# Side-chain changes in a nanobody against ribonuclease VapC

A tryptophan on a helix of ribonuclease VapC marks the site for this nanobody, with small side chains and a leucine beside it and charged residues farther out. The structures are models, and every effect on binding was calculated rather than measured.

VapC target: MTRSPAVPGGTLVLDSEGLAKAVLRDRTVTGWLALARADDLRVITSAATLVEVVHPRINRPALEWTLSRLVVEPVTEPIARHAAALLADAGLHGHKNAIDAMLGATALAAHGPVTVLTSDPDDLTALCGGRVTVIKV

Starting nanobody: QLQLVESGGGLVQAGGSLRLSCTASGRTDIMGWFRQGPGKEREFVALIFVDTGDTFYADSVKGRFTISRDNAKNTLYLQMNSLKSEDTAVYYCAAIPDWDLWAPTILYWGKGTRVTVSS

Predicted complex (target, then binder):
């Protein structure tokens, strides 16, 4: 047996820093992606996260390759309303927090167990800690 | 084929400690521990990236569990302290011997070792 008795895998979520590092082929982030692929974990990010990551000087072939390896989840009205609630509960405001909150709401809606890759875990832990695992990369 | 042999599971009282071991038959680039508790999906516990020594932990075990590796023995360890009933699970060693973004990556699994934490 090459695989343990498995329940369907969970979800790996990339925030803006995780996605940016995936585009740059950071060895740690790409190792996580390889693990997720080998274990049939779903890999996602938020469409809002693209607004923060995509810029005119980005390596476009690397970006396209990276996006082909994951699902970009739309920010639906229910996700946006949940993100607003997360911000209110945490006492946070501003567009920087809004992108994190939309990612957090997306992560909380995903099939569990959920792991989020970020370079700054404090913000995501404040928004959705205890219900997802937050990994600093 | 890479083979992974686990040991160290057992019955322990809450607050106690256990150390799990996993010996790999060959080269590994990533190793880690996963667990599946009763009625739960399998979840990540801890990973080590062998080349860099970087370690990662699930939030539920941070500060209580320590992953380490003996390079000479090709053996992965999980030191589990301050055990809680929620840590009751089958623990699986897992490894990726080599990976490349351009080719399929194979994840190898041990058969698992049972940890039961009683109150």
């Amino acid at each position: 047996m090459t695989r343990s008795p498995a329940v369907p895998g969970g979800t790996l979520v990339l925030d803006s820093e995780g996605l940016a590092k995936a585009v740059l082929r950071d060895r740690t982030v790409t190792g996580w992606l390889a693990l997720a692929r080998a274990d049939d974990l779903r890999v996602i990010t938020s469409a809002a996260t693209l607004v923060e990551v995509v810029h005119p000087r980005i390596n476009r072939p690397a970006l396209e390759w990276t996006l082909s390896r994951l699902v970009v989840e739309p920010v639906t009205e229910p996700i946006a309303r949940h993100a607003a609630a997360l911000l209110a509960d945490a006492g946070l405001h501003g567009h920087k927090n809004a992108i994190d909150a939309m990612l957090g709401a997306t992560a909380l809606a995903a099939h569990g167990p959920v792991t989020v890759l970020t370079s700054d875990p404090d913000d995501l832990t404040a928004l959705c800690g205890g219900r997802v695992t937050v990994i600093k990369v | 084929q890479l083979q992974l042999v686990e040991s160290g599971g057992g019955l322990v009282q809450a607050g106690g400690s256990l150390r799990l071991s996993c010996t790999a038959s060959g080269r590994t680039d990533i190793m880690g521990w996963f667990r599946q508790g009763p009625g739960k999906e399998r979840e990540f516990v801890a990973l080590i990236f062998v080349d860099t020594g970087d370690t990662f932990y699930a939030d539920s075990v941070k500060g209580r569990f320590t992953i380490s590796r003996d390079n000479a023995k090709n053996t992965l360890y999980l030191q589990m302290n301050s055990l809680k009933s929620e840590d009751t699970a089958v623990y699986y060693c897992a490894a990726i011997p080599d990976w490349d973004l351009w080719a399929p990556t194979i994840l190898y699994w041990g058969k698992g070792t049972r940890v039961t934490v009683s109150s």

All changes were to the nanobody, which is numbered sequentially rather than by an antibody scheme.

## W99Y

Nanobody Trp99 lay against VapC's Arg27, Thr30, Gly31 and Ala34. With tyrosine there, computed binding was essentially unchanged. The new ring covered the same residues and hydrogen-bonded to Arg27, which may have offset its smaller size. Trp99 stayed.

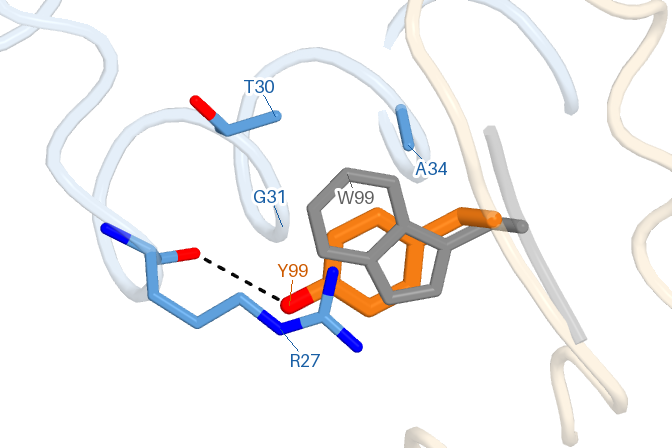
W99Y is shown with the old side chain gray, the new one orange, and VapC's Arg27, Thr30, Gly31 and Ala34 blue. These views use one predicted model apiece and draw its polar contacts as dashes; only those that persist from model to model count as bonds in the text.

## L47P

Leu47 rested on the target's Trp32 and Leu35. The proline design ranked far lower and could not be placed reliably on VapC. Proline has less reach and no backbone NH, so it probably disturbed both the hydrophobic contact and the supporting strand.

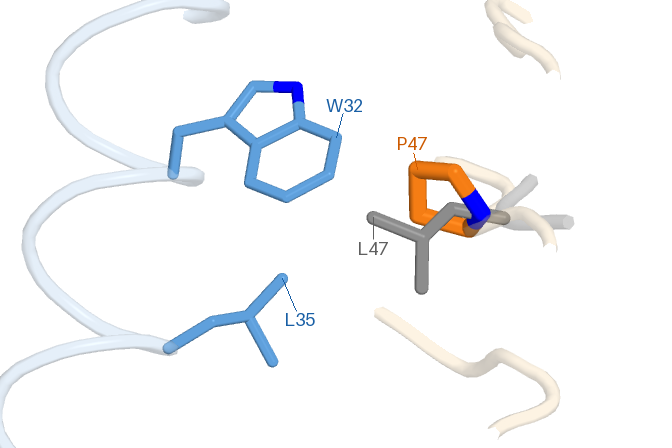
L47P appears beside VapC's Trp32 and Leu35.

## W102G

Trp102 leaned on VapC's Trp65. Swapping it for glycine raised computed binding, making this the best design so far. Gly102 hardly reached Trp65, and nanobody Trp109 lost contact with target Asp39. Lost contacts don't explain a gain, though the loop may have benefited from less bulk or more flexibility.

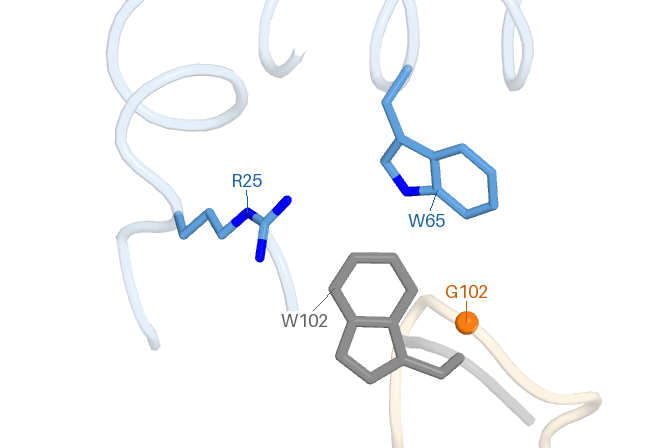
W102G is drawn with VapC's Arg25 and Trp65.

## F56Y and L107I

Phe56 contacted target Thr28, Trp32 and Ile135, while Leu107 met target Leu35, Ala38 and Asp39. The pair made no real difference to the ranking and was not kept. Tyr56 preserved the ring's contacts, but Ile107 reached only Ala38. Gains elsewhere, including a hydrogen bond from Trp99 to VapC's Thr30, may have compensated.

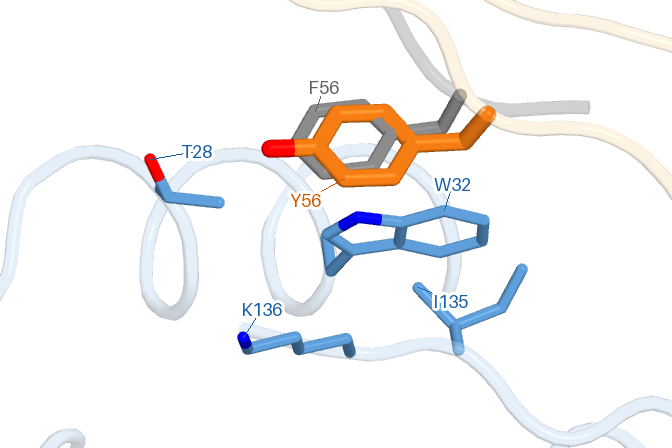
F56Y appears with VapC's Thr28, Trp32, Ile135 and Lys136.

## I30A and G102F

Ile30 sat against target Gly31, and Gly102 grazed target Trp65. Computed binding fell sharply. Ala30 had no lasting contact, and Phe102 only brushed VapC's Arg25. Uncovering the helix, returning bulk to the loop, or both could have been responsible.

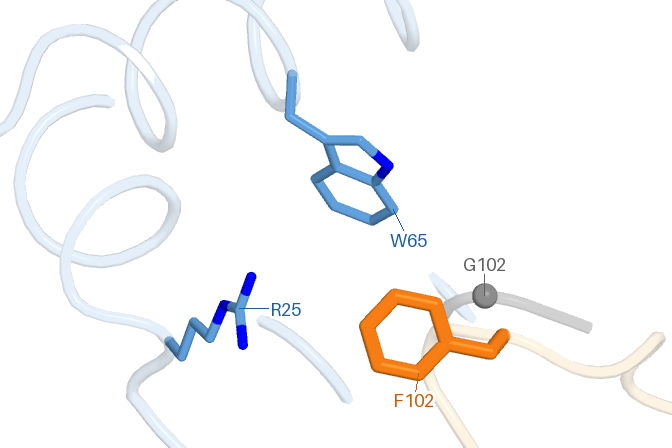
G102F is shown with VapC's Arg25 and Trp65.

## F49I and I106E

Phe49 covered target Thr28, Gly31 and Trp32, whereas Ile106 scarcely met target Ala38. This design underperformed badly in silico. Ile49 kept only a faint contact with Thr28, and Glu106 remained peripheral. Losing a flat ring over the helix's glycine seems the likelier cause, although the added charge was not tested separately.

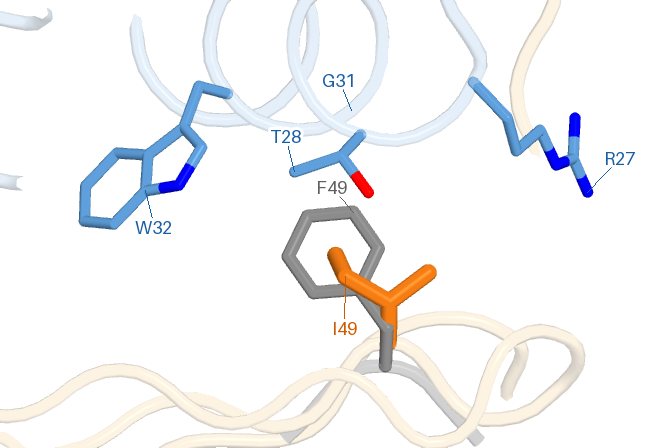
F49I appears with VapC's Arg27, Thr28, Gly31 and Trp32.

## D54T and I96N

Asp54 skimmed target Thr28, and Ile96 pressed on target Leu35. The predicted effect was strongly negative. The nanobody sat differently, with Thr54 just reaching VapC's Arg27 and Asn96 making no stable contact. A polar amide probably suited the leucine surface poorly, but either change could have contributed.

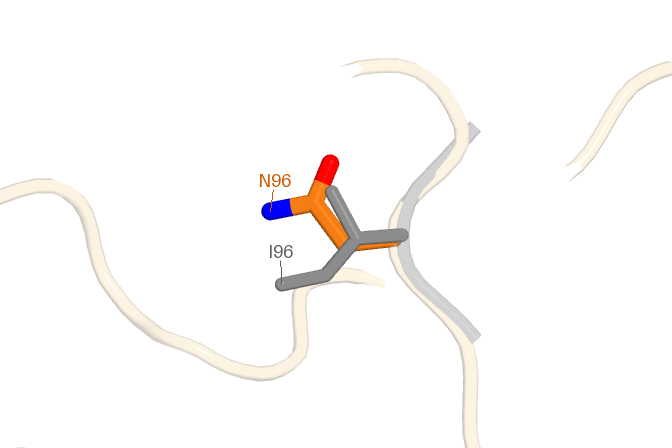
I96N is shown with the old nanobody laid onto the new pose and no target residue near enough to draw.

## I30L and W99Y

Ile30 touched target Gly31, part of the helical patch under Trp99. The double change ranked lower. Tyr99 again hydrogen-bonded to VapC's Arg27, while Leu30 only grazed target Gly31 and Leu35. W99Y alone had been neutral in the starting design, so looser packing at position 30, or the combination, may have been the cost.

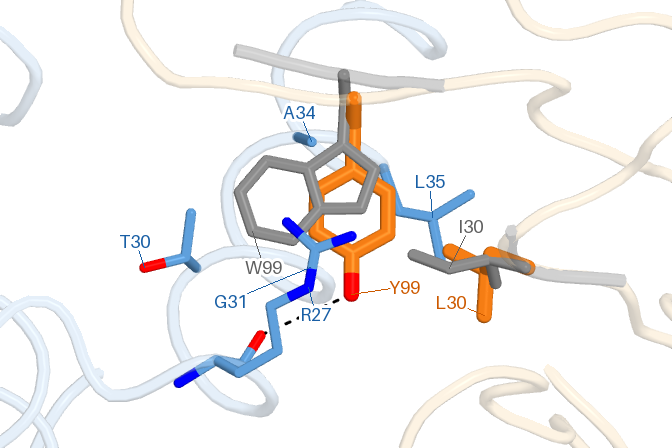
W99Y and I30L appear with VapC's Arg27, Thr30, Gly31, Ala34 and Leu35.

## I30L and A103R

Ile30 rested on target Gly31, and Ala103 had no regular partner. This design was predicted to bind more tightly, and both changes were carried forward. Leu30 hardly met Gly31 and Arg103 made no lasting contact. Elsewhere, nanobody Asp98 gained a salt bridge to target Arg27, and Trp99 a hydrogen bond to target Thr30. The benefit may thus have come from a shifted loop, with neither change earning sole credit.

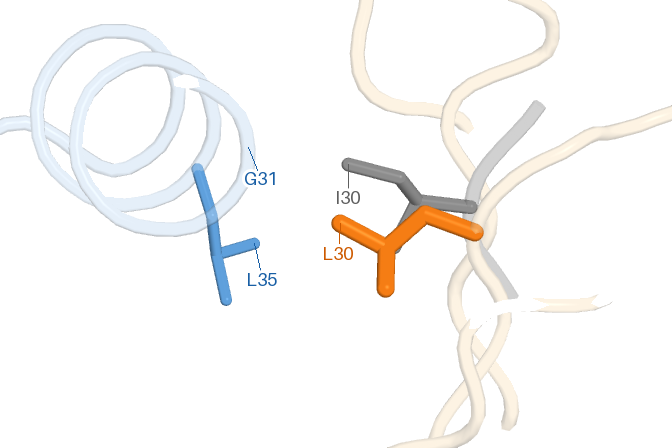
I30L is drawn with VapC's Gly31 and Leu35.

## T52S

Thr52 had no consistent contact with VapC. Serine left computed binding about level and was not adopted. It found no partner either, so the missing methyl group presumably mattered little.

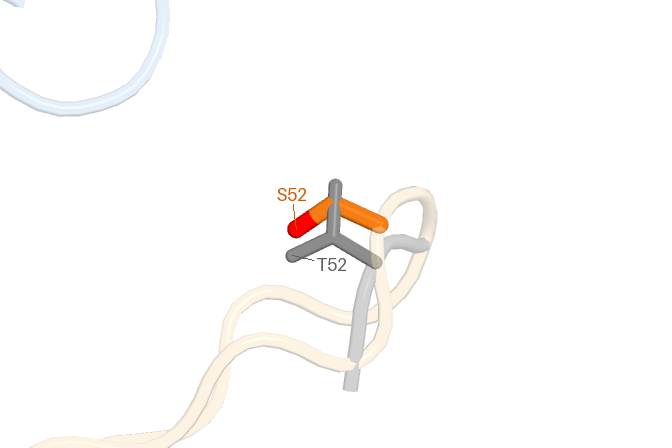
T52S is shown with no target residue close enough to draw.

## F56I and L101D

Phe56 lay on target Thr28, Trp32 and Ile135, and Leu101 on target Thr30, Leu33, Ala34 and Trp65. The design ranked far below the best design so far. Ile56 lost Thr28, Asp101 disengaged, and nanobody Phe49 came off Trp32. A carboxylate is costly to bury in a largely nonpolar patch, and losing the ring may have added to the damage.

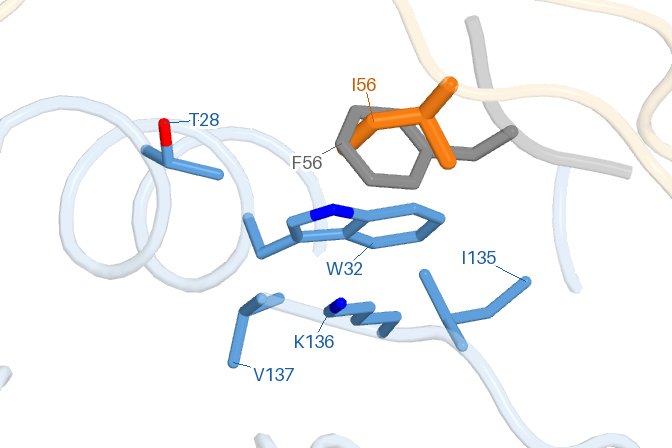
F56I appears with VapC's Thr28, Trp32, Ile135, Lys136 and Val137.

## W99D

Trp99 covered target Arg27, Thr30, Gly31 and Ala34, hydrogen-bonding to Thr30 and, through its backbone, to Arg27. With aspartate, predicted binding was much weaker. No dependable pose emerged, suggesting that a small acid could not replace the broad ring, even near an arginine.

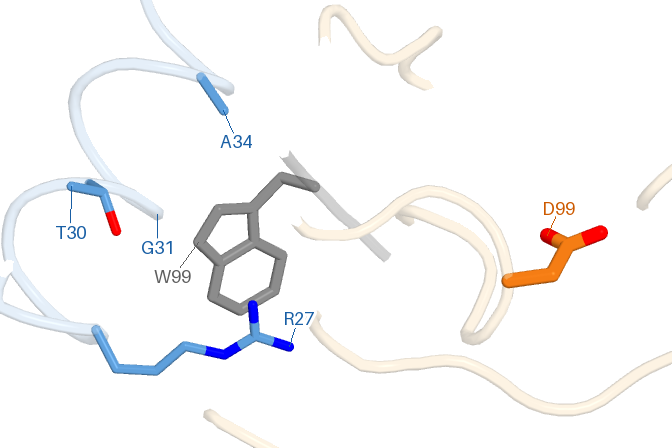
W99D is laid onto the earlier pose beside VapC's Arg27, Thr30, Gly31 and Ala34.

## L30I and L101P

Leu30 brushed target Gly31, while Leu101 sat among target Thr30, Leu33, Ala34 and Trp65. Computed binding went down. Ile30 regained firm contact with Gly31, but Pro101 traded its patch for VapC's Arg25. The Asp98 salt bridge and Trp99's bond to Thr30 also vanished, perhaps because proline reshaped that nanobody loop.

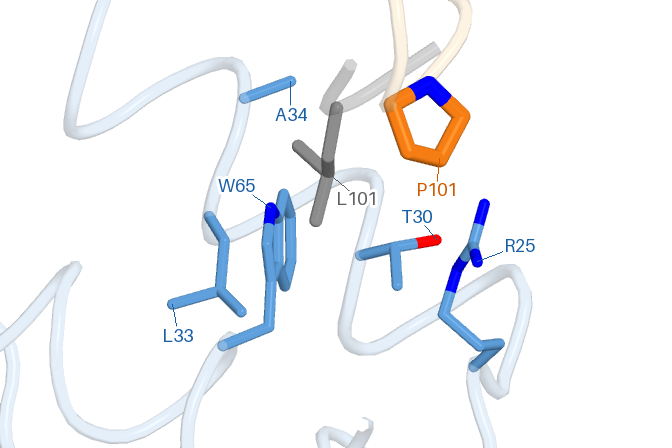
L101P is shown with VapC's Arg25, Thr30, Leu33, Ala34 and Trp65.

## D54Y and W99H

Asp54 only just reached target Thr28, while Trp99 spanned the VapC helix from Arg27 to Ala34. The pair underperformed by a wide margin in silico. The pose was too uncertain to read contacts from. Histidine's smaller, more polar ring is a plausible cause, as is added bulk at position 54.

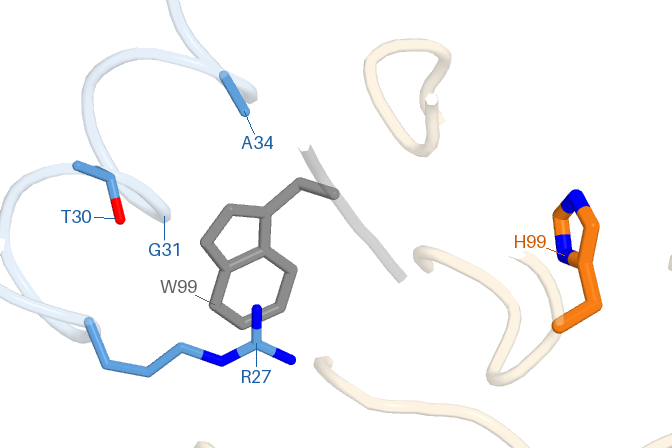
W99H is overlaid on the earlier pose with VapC's Arg27, Thr30, Gly31 and Ala34.

## L47M and W99D

Leu47 contacted target Trp32 and Leu35, and Trp99 occupied its patch around target Gly31. Computed binding dropped steeply, and no reliable placement was found. W99D had done that alone, so this design said little about methionine.

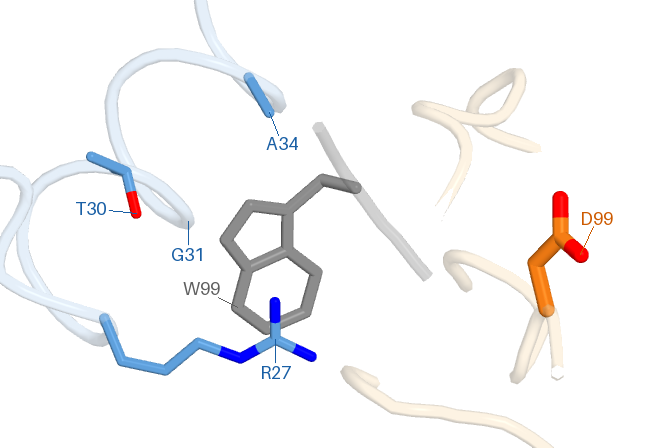
W99D is placed in the earlier pose near VapC's Arg27, Thr30, Gly31 and Ala34.

## W99H and T105Y

Trp99 and Thr105 both touched target Ala34, with Thr105 also reaching target Ala38. The predicted effect was large and negative, and the model settled on no trustworthy pose. A second such result with His99 cast suspicion on it, although tyrosine might also have crowded the alanines.

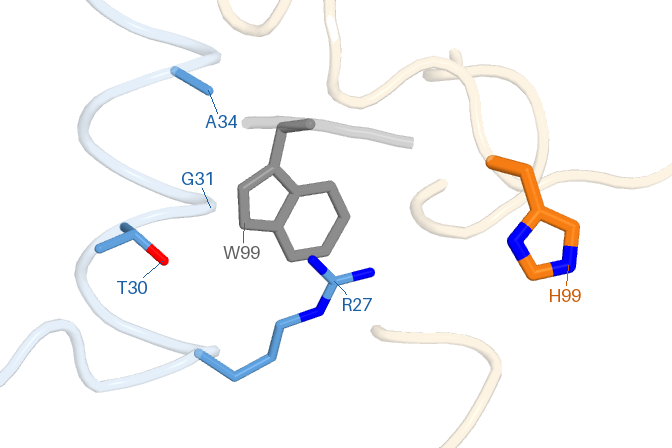
W99H is superimposed on the earlier pose with VapC's Arg27, Thr30, Gly31 and Ala34.

## M31E and P97V

Neither Met31 nor Pro97 of the nanobody touched VapC consistently. This design outperformed the best design so far in silico and replaced it. Glu31 and Val97 made no lasting contacts either, so the interface offered no direct explanation. An effect on loop shape or overall charge is possible.

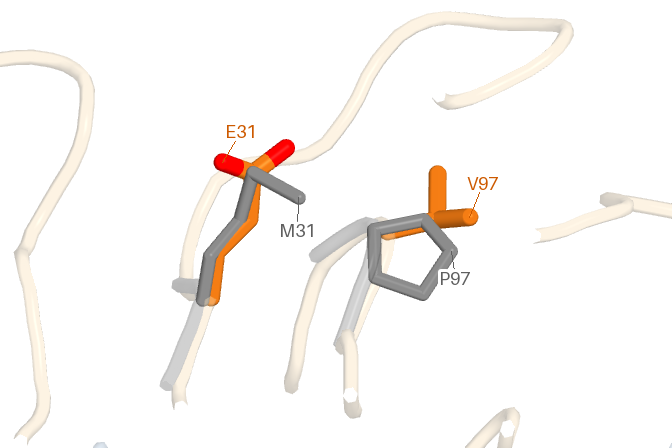
M31E and P97V are shown with no target residue near enough to include.

## W99F and I106K

Trp99 still covered its helical patch and hydrogen-bonded to target Thr30, while Ile106 had no steady partner. The variant was predicted to bind more weakly. Phe99 kept the packing but lost the hydrogen bond, and Lys106 grazed target Ala38. Unlike tryptophan and tyrosine, phenylalanine has no side-chain donor, which may explain the drop, though lysine could share the blame.

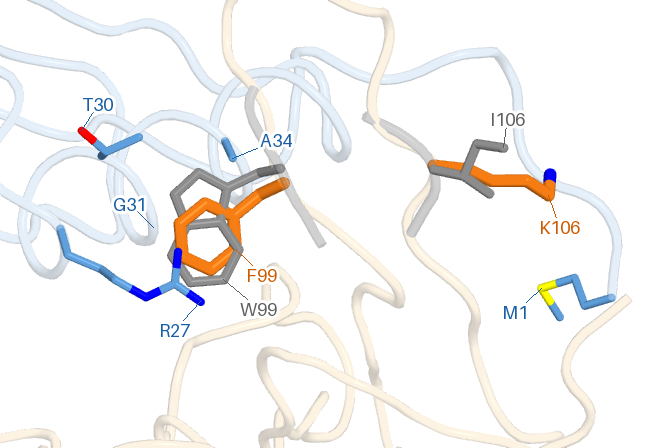
W99F and I106K appear with VapC's Met1, Arg27, Thr30, Gly31 and Ala34.

## The resulting nanobody

The best design overall carried I30L, M31E, P97V, W102G and A103R. It ranked far higher than the start, and its interface was predicted with confidence.

Final nanobody: QLQLVESGGGLVQAGGSLRLSCTASGRTDLEGWFRQGPGKEREFVALIFVDTGDTFYADSVKGRFTISRDNAKNTLYLQMNSLKSEDTAVYYCAAIVDWDLGRPTILYWGKGTRVTVSS

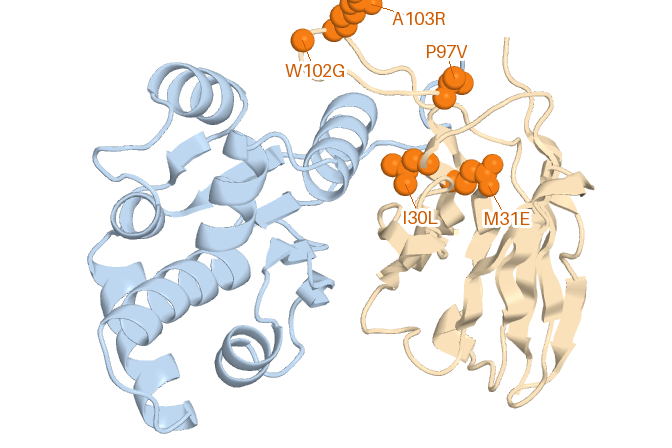
The final complex shows VapC in pale blue and the nanobody in pale orange, with side chains that differ from the start as orange spheres.

## What VapC wants from a binder

The predictions favored broad hydrophobic cover over the target helix. Nanobody Phe44, Leu47, Phe49 and Phe56 surrounded VapC's Trp32, while nanobody Phe34, Leu47, Ile96 and Leu107 covered its Leu35. Rings looked preferable at positions 49 and 56, and aliphatic side chains at 47, 96 and 101, although most of that evidence came from paired changes.

Position 99 did best with a large aromatic able to hydrogen-bond: tryptophan or, in the starting design, tyrosine. At the rim, nanobody Asp29 and Arg42 formed modelled salt bridges with target Arg27 and Asp39, respectively.

Computed gains came from loop positions with little direct contact, including glycine at 102. The predictions argued against proline at 47 and aspartate at 99. Less directly, they also disfavored histidine at 99, isoleucine at 49 or 56, asparagine at 96, and aspartate or proline at 101.